# Designing a minibinder against a ThiamineS protein

The binder covers a surface of the ThiamineS protein from Pseudomonadota that spans hydrophobic strand residues, neighbouring arginine-bearing loops and the C-terminal tail.

Target sequence: MRKKGNSMQQLTVIVPPSIRPYVGGQSRITVEAQTVREALGAMSAKSAQLKEHLFDTKGEINRFVRIFVNGRPVPLGSRGDEAVENGAEIAVVLALAGG

Starting minibinder, 94 residues: PPLSEEERRRERRRYARELAEFFVEQFEARPYSPAKKRMIRRVKERAVEKLEEVFAANKVDFRKKRRLPSRVLEKINEIFGDVREEIERELARQ

Co-folded model of the target and the binder:
């Protein structure tokens, strides 16, 4: 059992076009997660390629990822560990990846 | 007190530029030819203009810590998708 008082939480991720192929072409997906970090992890759990877009080699959120929670920007360099409310919308904006 | 229209326009442009610069940062840092660097800059400036238009059309209030509605965030991602495609197409041209 997870945290008492809110045992299931769903977040919506707004997906940028460049990574939609990894999530079935969807522009919005729902994941079970308590934090930004967990939401990105859940979204990328089945794709190493997507994980590389979202996380660096140390497992931190990639510096070329900008995150908005309910429209408010998350500070650059954030670990994404703070709890977010149930039903929060997490928008992902990815910088162009160099090749 | 509310910002003047000129102040609101200035804030929209400032934030639009911040996002556009973030989006192309890796490409601008690369040792491209002067022609390709100019192309990336032109595409960036067009993106700034489009982002400003989106912010104005949706009456985004930058005094509220830049809270962006979901529909605006979706439009930002659409604009950046178009920027990505244009830059990639132009870079493939030799």
């Amino acid at each position: 059992m997870r945290k008492k008082g809110n045992s299931m939480q769903q977040l919506t991720v707004i997906v940028p076009p460049s990574i939609r192929p990894y999530v079935g072409g969807q522009s919005r997906i729902t994941v079970e997660a308590q934090t930004v970090r967990e939401a990105l992890g859940a979204m990328s759990a089945k794709s190493a390629q997507l994980k590389e877009h979202l996380f660096d080699t140390k497992g931190e959120i990639n510096r070329f990822v900008r995150i908005f929670v309910n429209g408010r920007p998350v500070p650059l360099g954030s670990r994404g560990d703070e709890a977010v409310e149930n039903g929060a919308e997490i928008a992902v904006v990815l910088a162009l990846a160099g090749g | 007190p509310p910002l003047s229209e000129e102040e609101r326009r200035r804030e929209r442009r400032r934030y639009a530029r911040e996002l556009a610069e973030f989006f192309v940062e890796q490409f601008e840092a690369r040792p491209y030819s002067p022609a390709k660097k100019r192309m990336i800059r032109r595409v960036k400036e067009r993106a700034v203009e489009k982002l400003e238009e989106v912010f104005a059309a949706n009456k985004v209030d930058f005094r509220k810590k830049r809270r962006l509605p979901s529909r605006v965030l979706e439009k930002i991602n659409e604009i950046f998708g178009d920027v990505r495609e244009e830059i990639e197409r132009e870079l493939a041209r030799q």

All structures and binding effects here are computed predictions, not experimental measurements. Each trial mutates the binder and is compared with the baseline, the best design so far.

## Trial 1

Q: Is Ser70Phe/Asn77Met predicted to be deleterious to binding?

A: Yes, severely. In the binder's third helix, Ser70 hydrogen-bonds to target Glu89, while Asn77 touches target Pro16 and Pro17 and bonds to the Val92 backbone. Neither replacement can donate such a bond, which may explain why no reliable complex emerges.

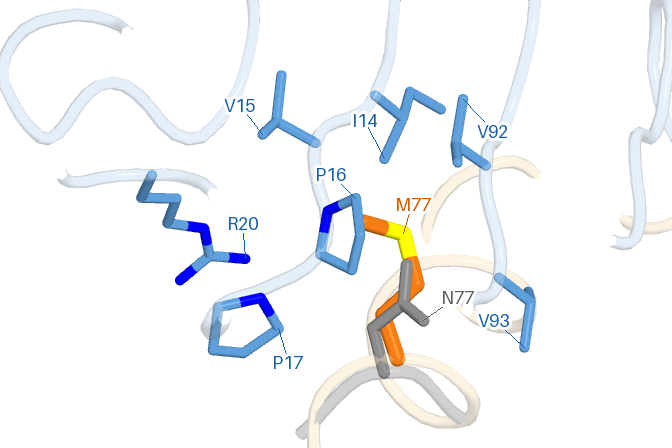
Asn77Met laid onto the baseline pose near target Pro16, Pro17 and Val92, with the old side chain gray, the new one orange and target residues blue. In every panel, a dashed line is a polar contact in that particular model; the text counts only contacts that most of the models share.

## Trial 2

Q: Is the Gln26Glu/Phe27Leu/Asn77Met variant expected to hold onto the target as well as before?

A: No, far less well, and its placement is uncertain. In the binder's first helix, Gln26 rests against target Phe64, and Phe27 against the tail from Leu96 to Gly98. Adding charge, removing a ring and giving up Asn77's hydrogen bond could each contribute.

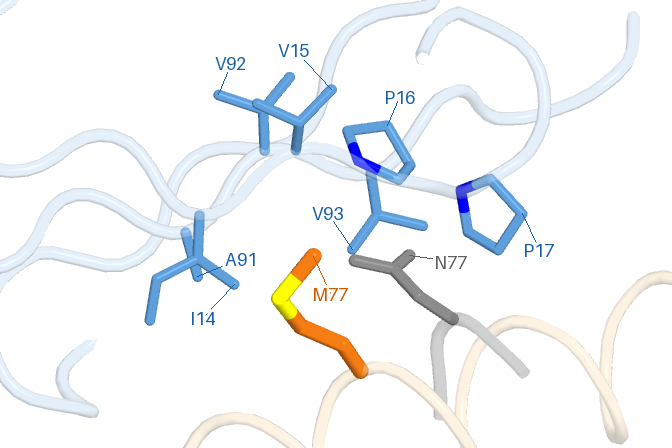
Asn77Met near target Pro16, Pro17 and Val92.

## Trial 3

Q: Would the binder be predicted to bind better or worse after Phe23Met/Gln26Thr?

A: Much worse, with no dependable pose. Binder Phe23 lies along target Leu94 to Leu96, sharing a backbone hydrogen bond with Leu96. Flexible methionine may support this arrangement poorly, and threonine may not reach target Phe64.

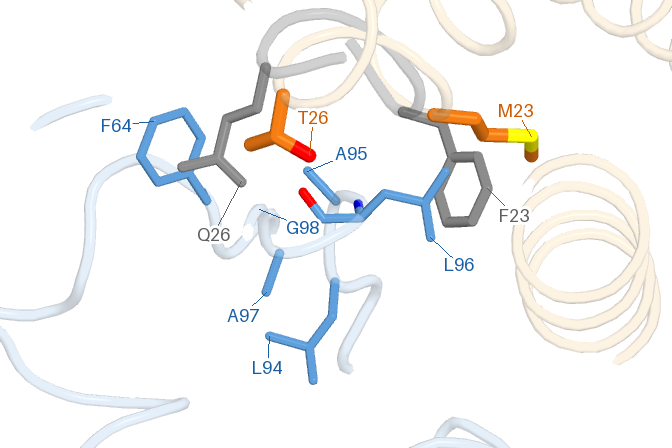
Phe23Met/Gln26Thr laid onto the baseline pose beside target Phe64 and Leu94 to Gly98.

## Trial 4

Q: Is Gln26Phe/Arg84Val deleterious to modelled binding?

A: Yes, strongly; the docking becomes unclear. Binder Arg84, in the third helix, reaches target Ser18 and Leu96, probably too far for valine. Phenylalanine might also crowd target Phe64.

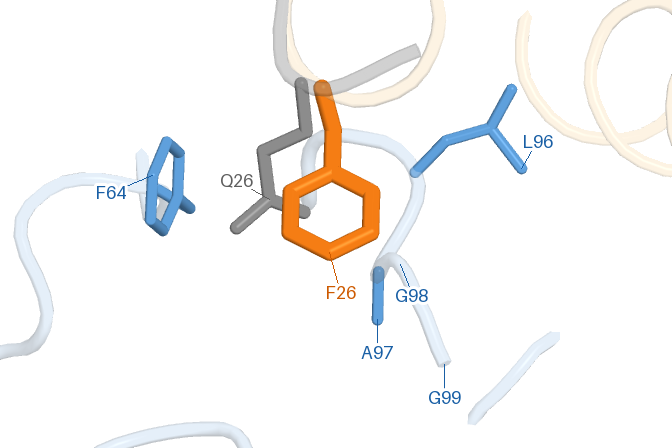
Gln26Phe laid onto the baseline pose near target Phe64 and Leu96.

## Trial 5

Q: Does the Ser70Asn/Glu74Asn variant keep its predicted hold on the target?

A: No, it holds far less well and finds no convincing position. Neutral asparagine cannot reproduce the salt bridge from binder Glu74 to target Arg28. It may also fit less neatly than serine beside target Glu89.

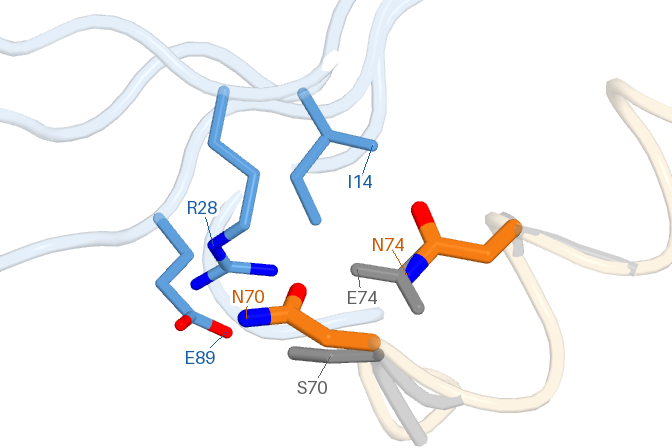
Ser70Asn/Glu74Asn laid onto the baseline pose near target Ile14, Arg28 and Glu89.

## Trial 6

Q: Should we expect better or worse binding after Phe23Tyr/Glu74Asp?

A: Far worse, without a trustworthy complex. Tyrosine brings a hydroxyl toward the target's nonpolar Leu94 to Leu96 stretch. Aspartate keeps the charge but may fall short of target Arg28.

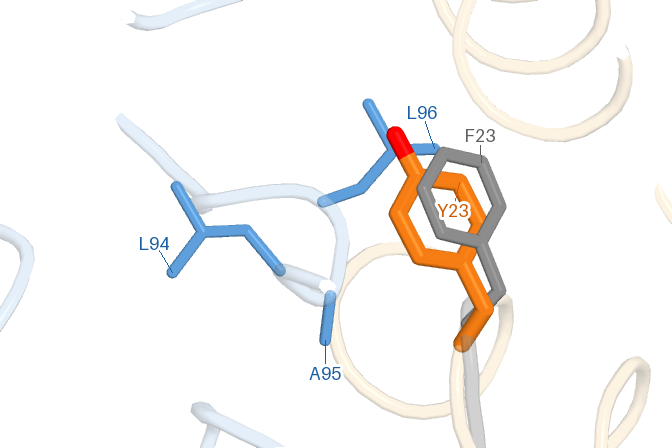
Phe23Tyr laid onto the baseline pose beside target Leu94, Ala95 and Leu96.

## Trial 7

Q: Is Phe22Leu/Leu68Asn computed to harm binding?

A: Yes, greatly, leaving the pose unresolved. Binder Phe22, in the first helix, nestles among target Phe64, Val65, Arg66 and Ala95. Binder Leu68, in a loop, meets target Phe68 and bonds backbone to backbone with Gly71. Both mutations plausibly reduce hydrophobic contact.

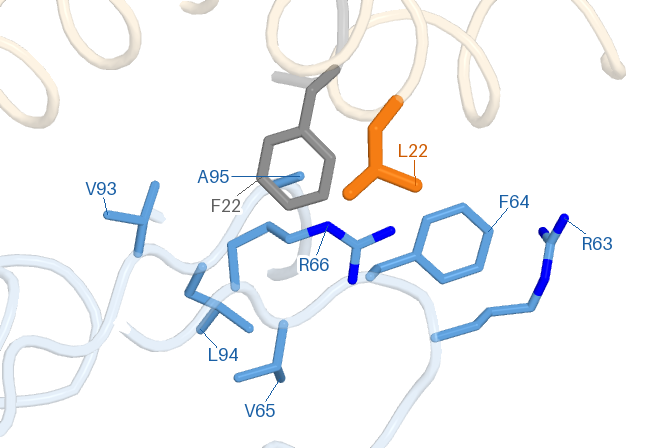
Phe22Leu among target Phe64, Val65, Arg66 and Ala95.

## Trial 8

Q: Does the Phe22Met/Arg67Tyr/Ser70Leu variant hold on as well in the model?

A: No, far less well, with no secure placement. Binder loop residue Arg67 bonds to the backbone of target Asn70 and touches Gly71 and the like-charged Arg72. Tyrosine removes that repulsion, but losing the Phe22 ring and Ser70 hydroxyl may outweigh any relief.

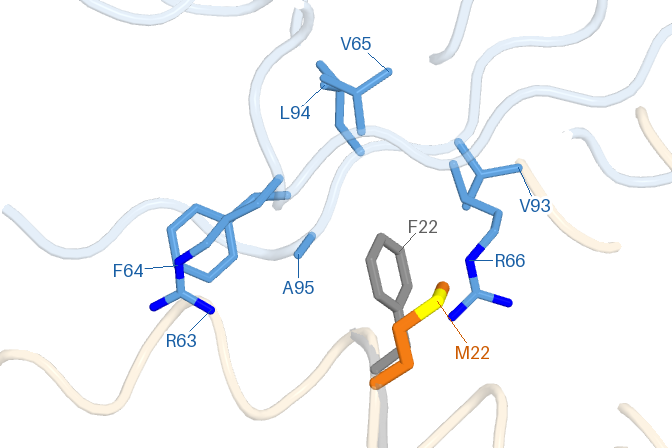
Phe22Met laid onto the baseline pose among target Phe64, Arg66 and Ala95.

## Trial 9

Q: Is binding predicted to be better or worse after Arg67Tyr/Leu68Val/Glu74Gln?

A: Worse. Binder Tyr67 touches only target Gly71, losing the Asn70 bond. Val68 keeps the backbone bond to Gly71 but no longer reaches target Phe68. Gln74 rests on target Ile14 instead of pairing with Arg28. The thinner contacts probably account for the decline.

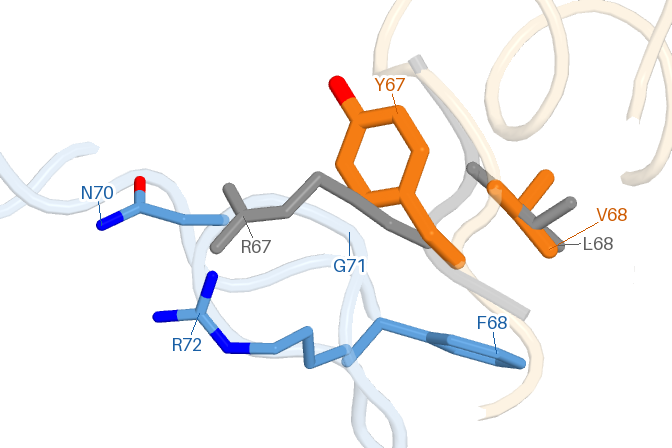
Arg67Tyr/Leu68Val beside target Phe68, Asn70, Gly71 and Arg72.

## Trial 10

Q: Is Phe22Gly/Phe80Leu/Arg84Leu expected to be deleterious?

A: Yes, severely, and no pose is credible. Glycine removes the side chain beside target Phe64 and tends to destabilize helices. The leucines shorten the binder's third-helix residues that meet target Val93 and Leu96, likely loosening the fit further.

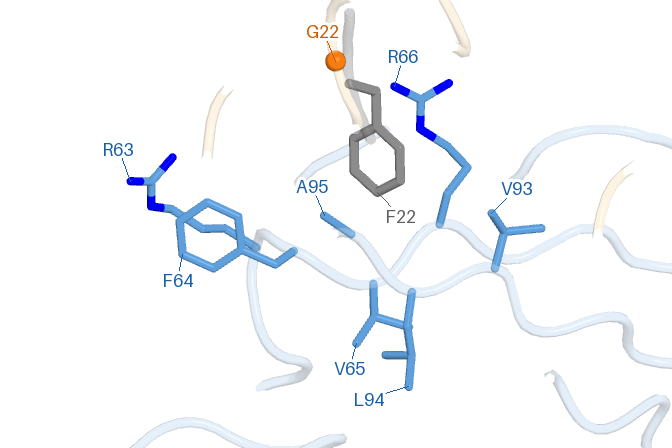
Phe22Gly laid onto the baseline pose near target Phe64, Arg66 and Ala95.

## Trial 11

Q: Is the Phe22Tyr/Phe23Asn/Arg67Glu variant predicted to grip as well as before?

A: No, far less well, and where it sits is unclear. Glutamate could attract target Arg72, but the other mutations put polar groups into the binder's hydrophobic contact around target Ala95, which may cost more.

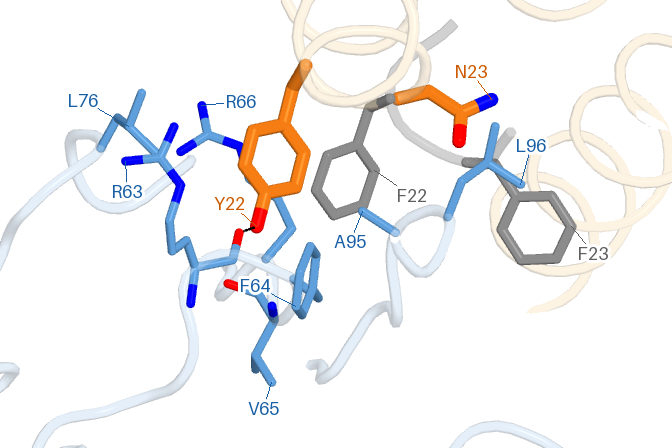
Phe22Tyr/Phe23Asn near target Phe64, Ala95 and Leu96.

## Trial 12

Q: Would modelled binding be better or worse after Phe23Trp/Phe27Met/Arg30Tyr?

A: Much worse, with no reliable docking. All three binder positions line the target's tail, with loop residue Arg30 touching Gly98. Enlarging one ring, removing another and adding a third may spoil the fit.

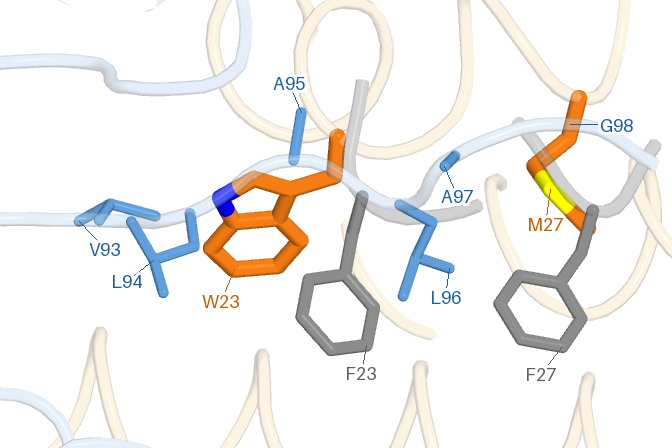
Phe23Trp/Phe27Met along target Val93 to Gly98.

## Trial 13

Q: Is Phe23Val/Glu25Asp deleterious to predicted binding?

A: Yes, strongly; the complex is poorly defined. Binder Glu25, in the first helix, forms a salt bridge with target Arg63 that shorter aspartate may strain. Valine offers the target's tail less surface than phenylalanine.

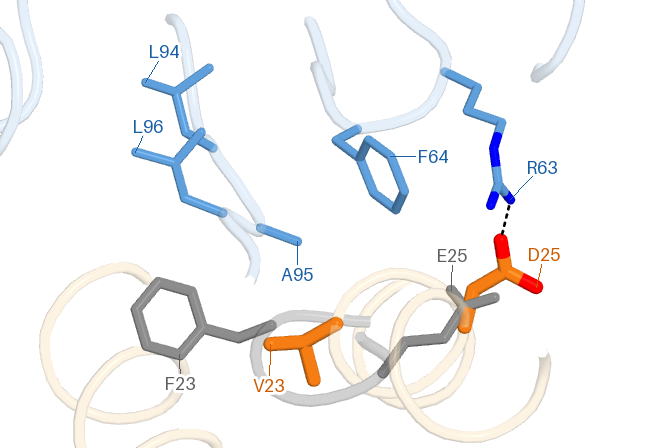
Phe23Val/Glu25Asp near target Arg63 and Leu94 to Leu96.

## Trial 14

Q: Is the Tyr32Gln/Arg67Val variant expected to hold on as well as before?

A: Yes, and even better. Binder Val67 keeps contact with target Gly71 and Arg72 without placing positive charges together. That relief may outweigh losing the bond to target Asn70 and, elsewhere, binder Arg84's contact with target Ser18. Binder loop position 32 makes no steady contact before or after, though an indirect effect is possible. This variant becomes the baseline.

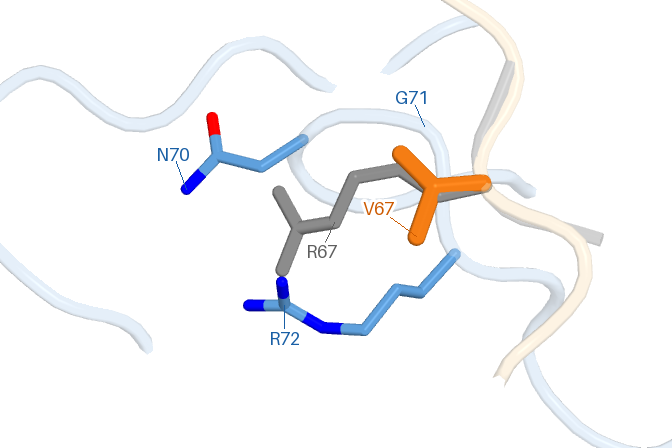
Arg67Val beside target Asn70, Gly71 and Arg72.

## Trial 15

Q: Would computed binding be better or worse after Phe27Trp/Glu74Phe/Ile87Val?

A: Better. Binder Trp27 keeps the contact with target Leu96 and adds hydrogen bonding to the backbone of Ala97 and Gly98, which phenylalanine's ring cannot offer. Phe74 gives up target Ile14 and the Arg28 salt bridge, only grazing Arg20 and Ser27. Val87, in the third helix, loses a faint contact with target Leu96.

Elsewhere, binder Phe22 gains target Leu94, and binder Arg84 bonds to the Ala95 backbone. A firmer grip on the tail is a plausible explanation, though no mutation is tested alone. All three join the baseline.

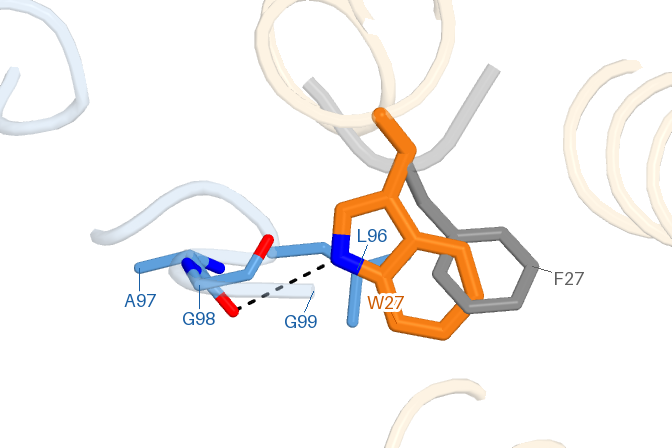
Phe27Trp beside target Leu96, Ala97 and Gly98.

## Trial 16

Q: Is Trp27Leu/Val67Asn/Arg84Leu predicted to be deleterious?

A: Yes, severely, and the binder adopts a different pose. Leu27 now meets target Phe68, Asn67 bonds to target His53, and Leu84 touches target Pro73. Leucine side chains cannot reproduce the bonds from binder Trp27 and Arg84 to the tail backbone, which may explain the move.

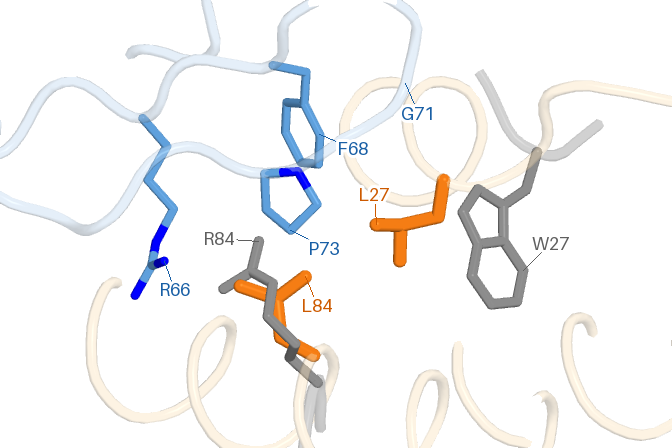
Trp27Leu/Arg84Leu, with the old binder laid onto the new pose, near target Arg66, Phe68 and Pro73.

## Trial 17

Q: Does the Lys65Arg/Arg66His/Phe80Tyr variant retain its modelled hold?

A: No, it holds far less well, with no dependable placement. In the binder's loop, Lys65 lies against target Arg72, and Arg66 only brushes target Gly71 to Pro73. Arginine at 65 preserves the charge repulsion, while Tyr80's hydroxyl may be unwelcome beside target Val93.

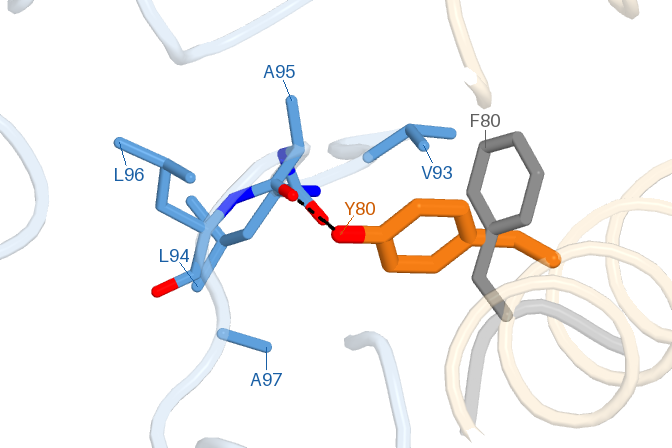
Phe80Tyr near target Val93, Leu94 and Leu96.

## Trial 18

Q: Is binding expected to be better or worse after Arg66His/Ser70Asn?

A: Far worse, and the pose is uncertain. Asparagine may disturb binder Ser70's bond to target Glu89. Binder Arg66's light contacts do little to explain so large a loss.

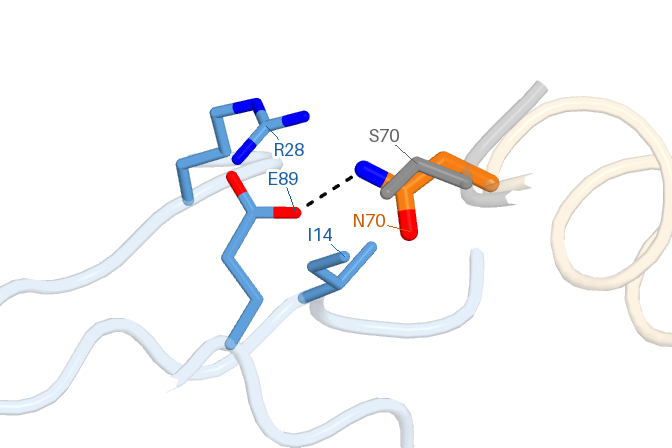
Ser70Asn near target Ile14, Arg28 and Glu89.

## Trial 19

Q: Is Phe23Tyr/Leu73Val computed to be deleterious?

A: Yes, strongly, with no convincing complex. Binder Leu73, in the third helix, lies against target Phe68 and Ala91, where shorter valine may leave a gap. Tyrosine again adds a hydroxyl near target Leu96.

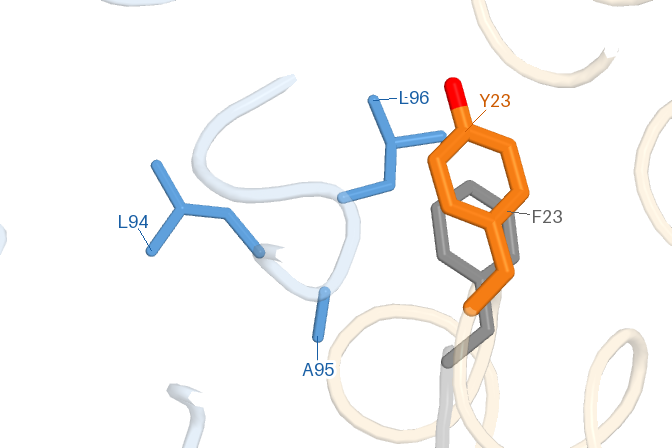
Phe23Tyr beside target Leu94, Ala95 and Leu96.

## What this target wants

The best design comes from trial 15 and carries Phe27Trp/Tyr32Gln/Arg67Val/Glu74Phe/Ile87Val. It is predicted to bind better than the start, through a confidently modelled interface.

Final sequence: PPLSEEERRRERRRYARELAEFFVEQWEARPQSPAKKRMIRRVKERAVEKLEEVFAANKVDFRKKRVLPSRVLFKINEIFGDVREEVERELARQ

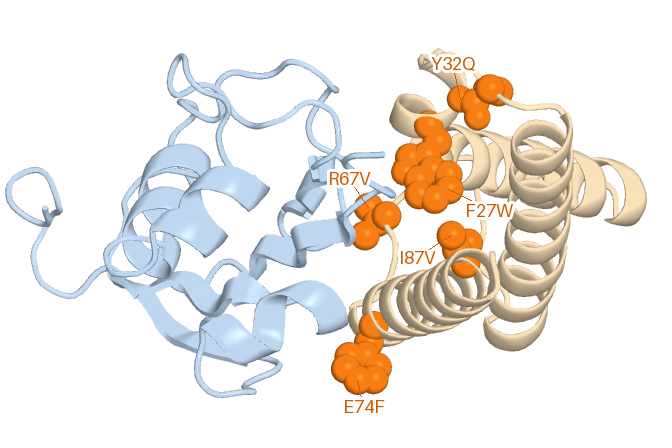
The final complex, with the target pale blue, the binder pale orange and side chains that differ from the start as orange spheres.

Because mutations always come in groups, preferences at single positions are inferences. The predictions favor a hydrophobic core: binder Phe22 between the target's Phe64 region and Val93 to Ala95, Phe23 against Ala95 and Leu96, Phe80 against Val93, and Leu68 and Leu73 against target Phe68.

They also favor hydrogen-bond donors facing the target's backbone, with binder Trp27 and Arg84 at the tail and Asn77 at Val92. Around the edge, they retain binder Glu25 opposite target Arg63 and small, polar Ser70 opposite target Glu89. Uncharged valine appears to suit binder position 67 beside target Arg72, while the salt bridge from position 74 seems dispensable.

The predictions argue against shrinking the core side chains or making them polar, enlarging Phe23 or Ser70, and replacing the donors at 27, 77 and 84 with purely nonpolar residues.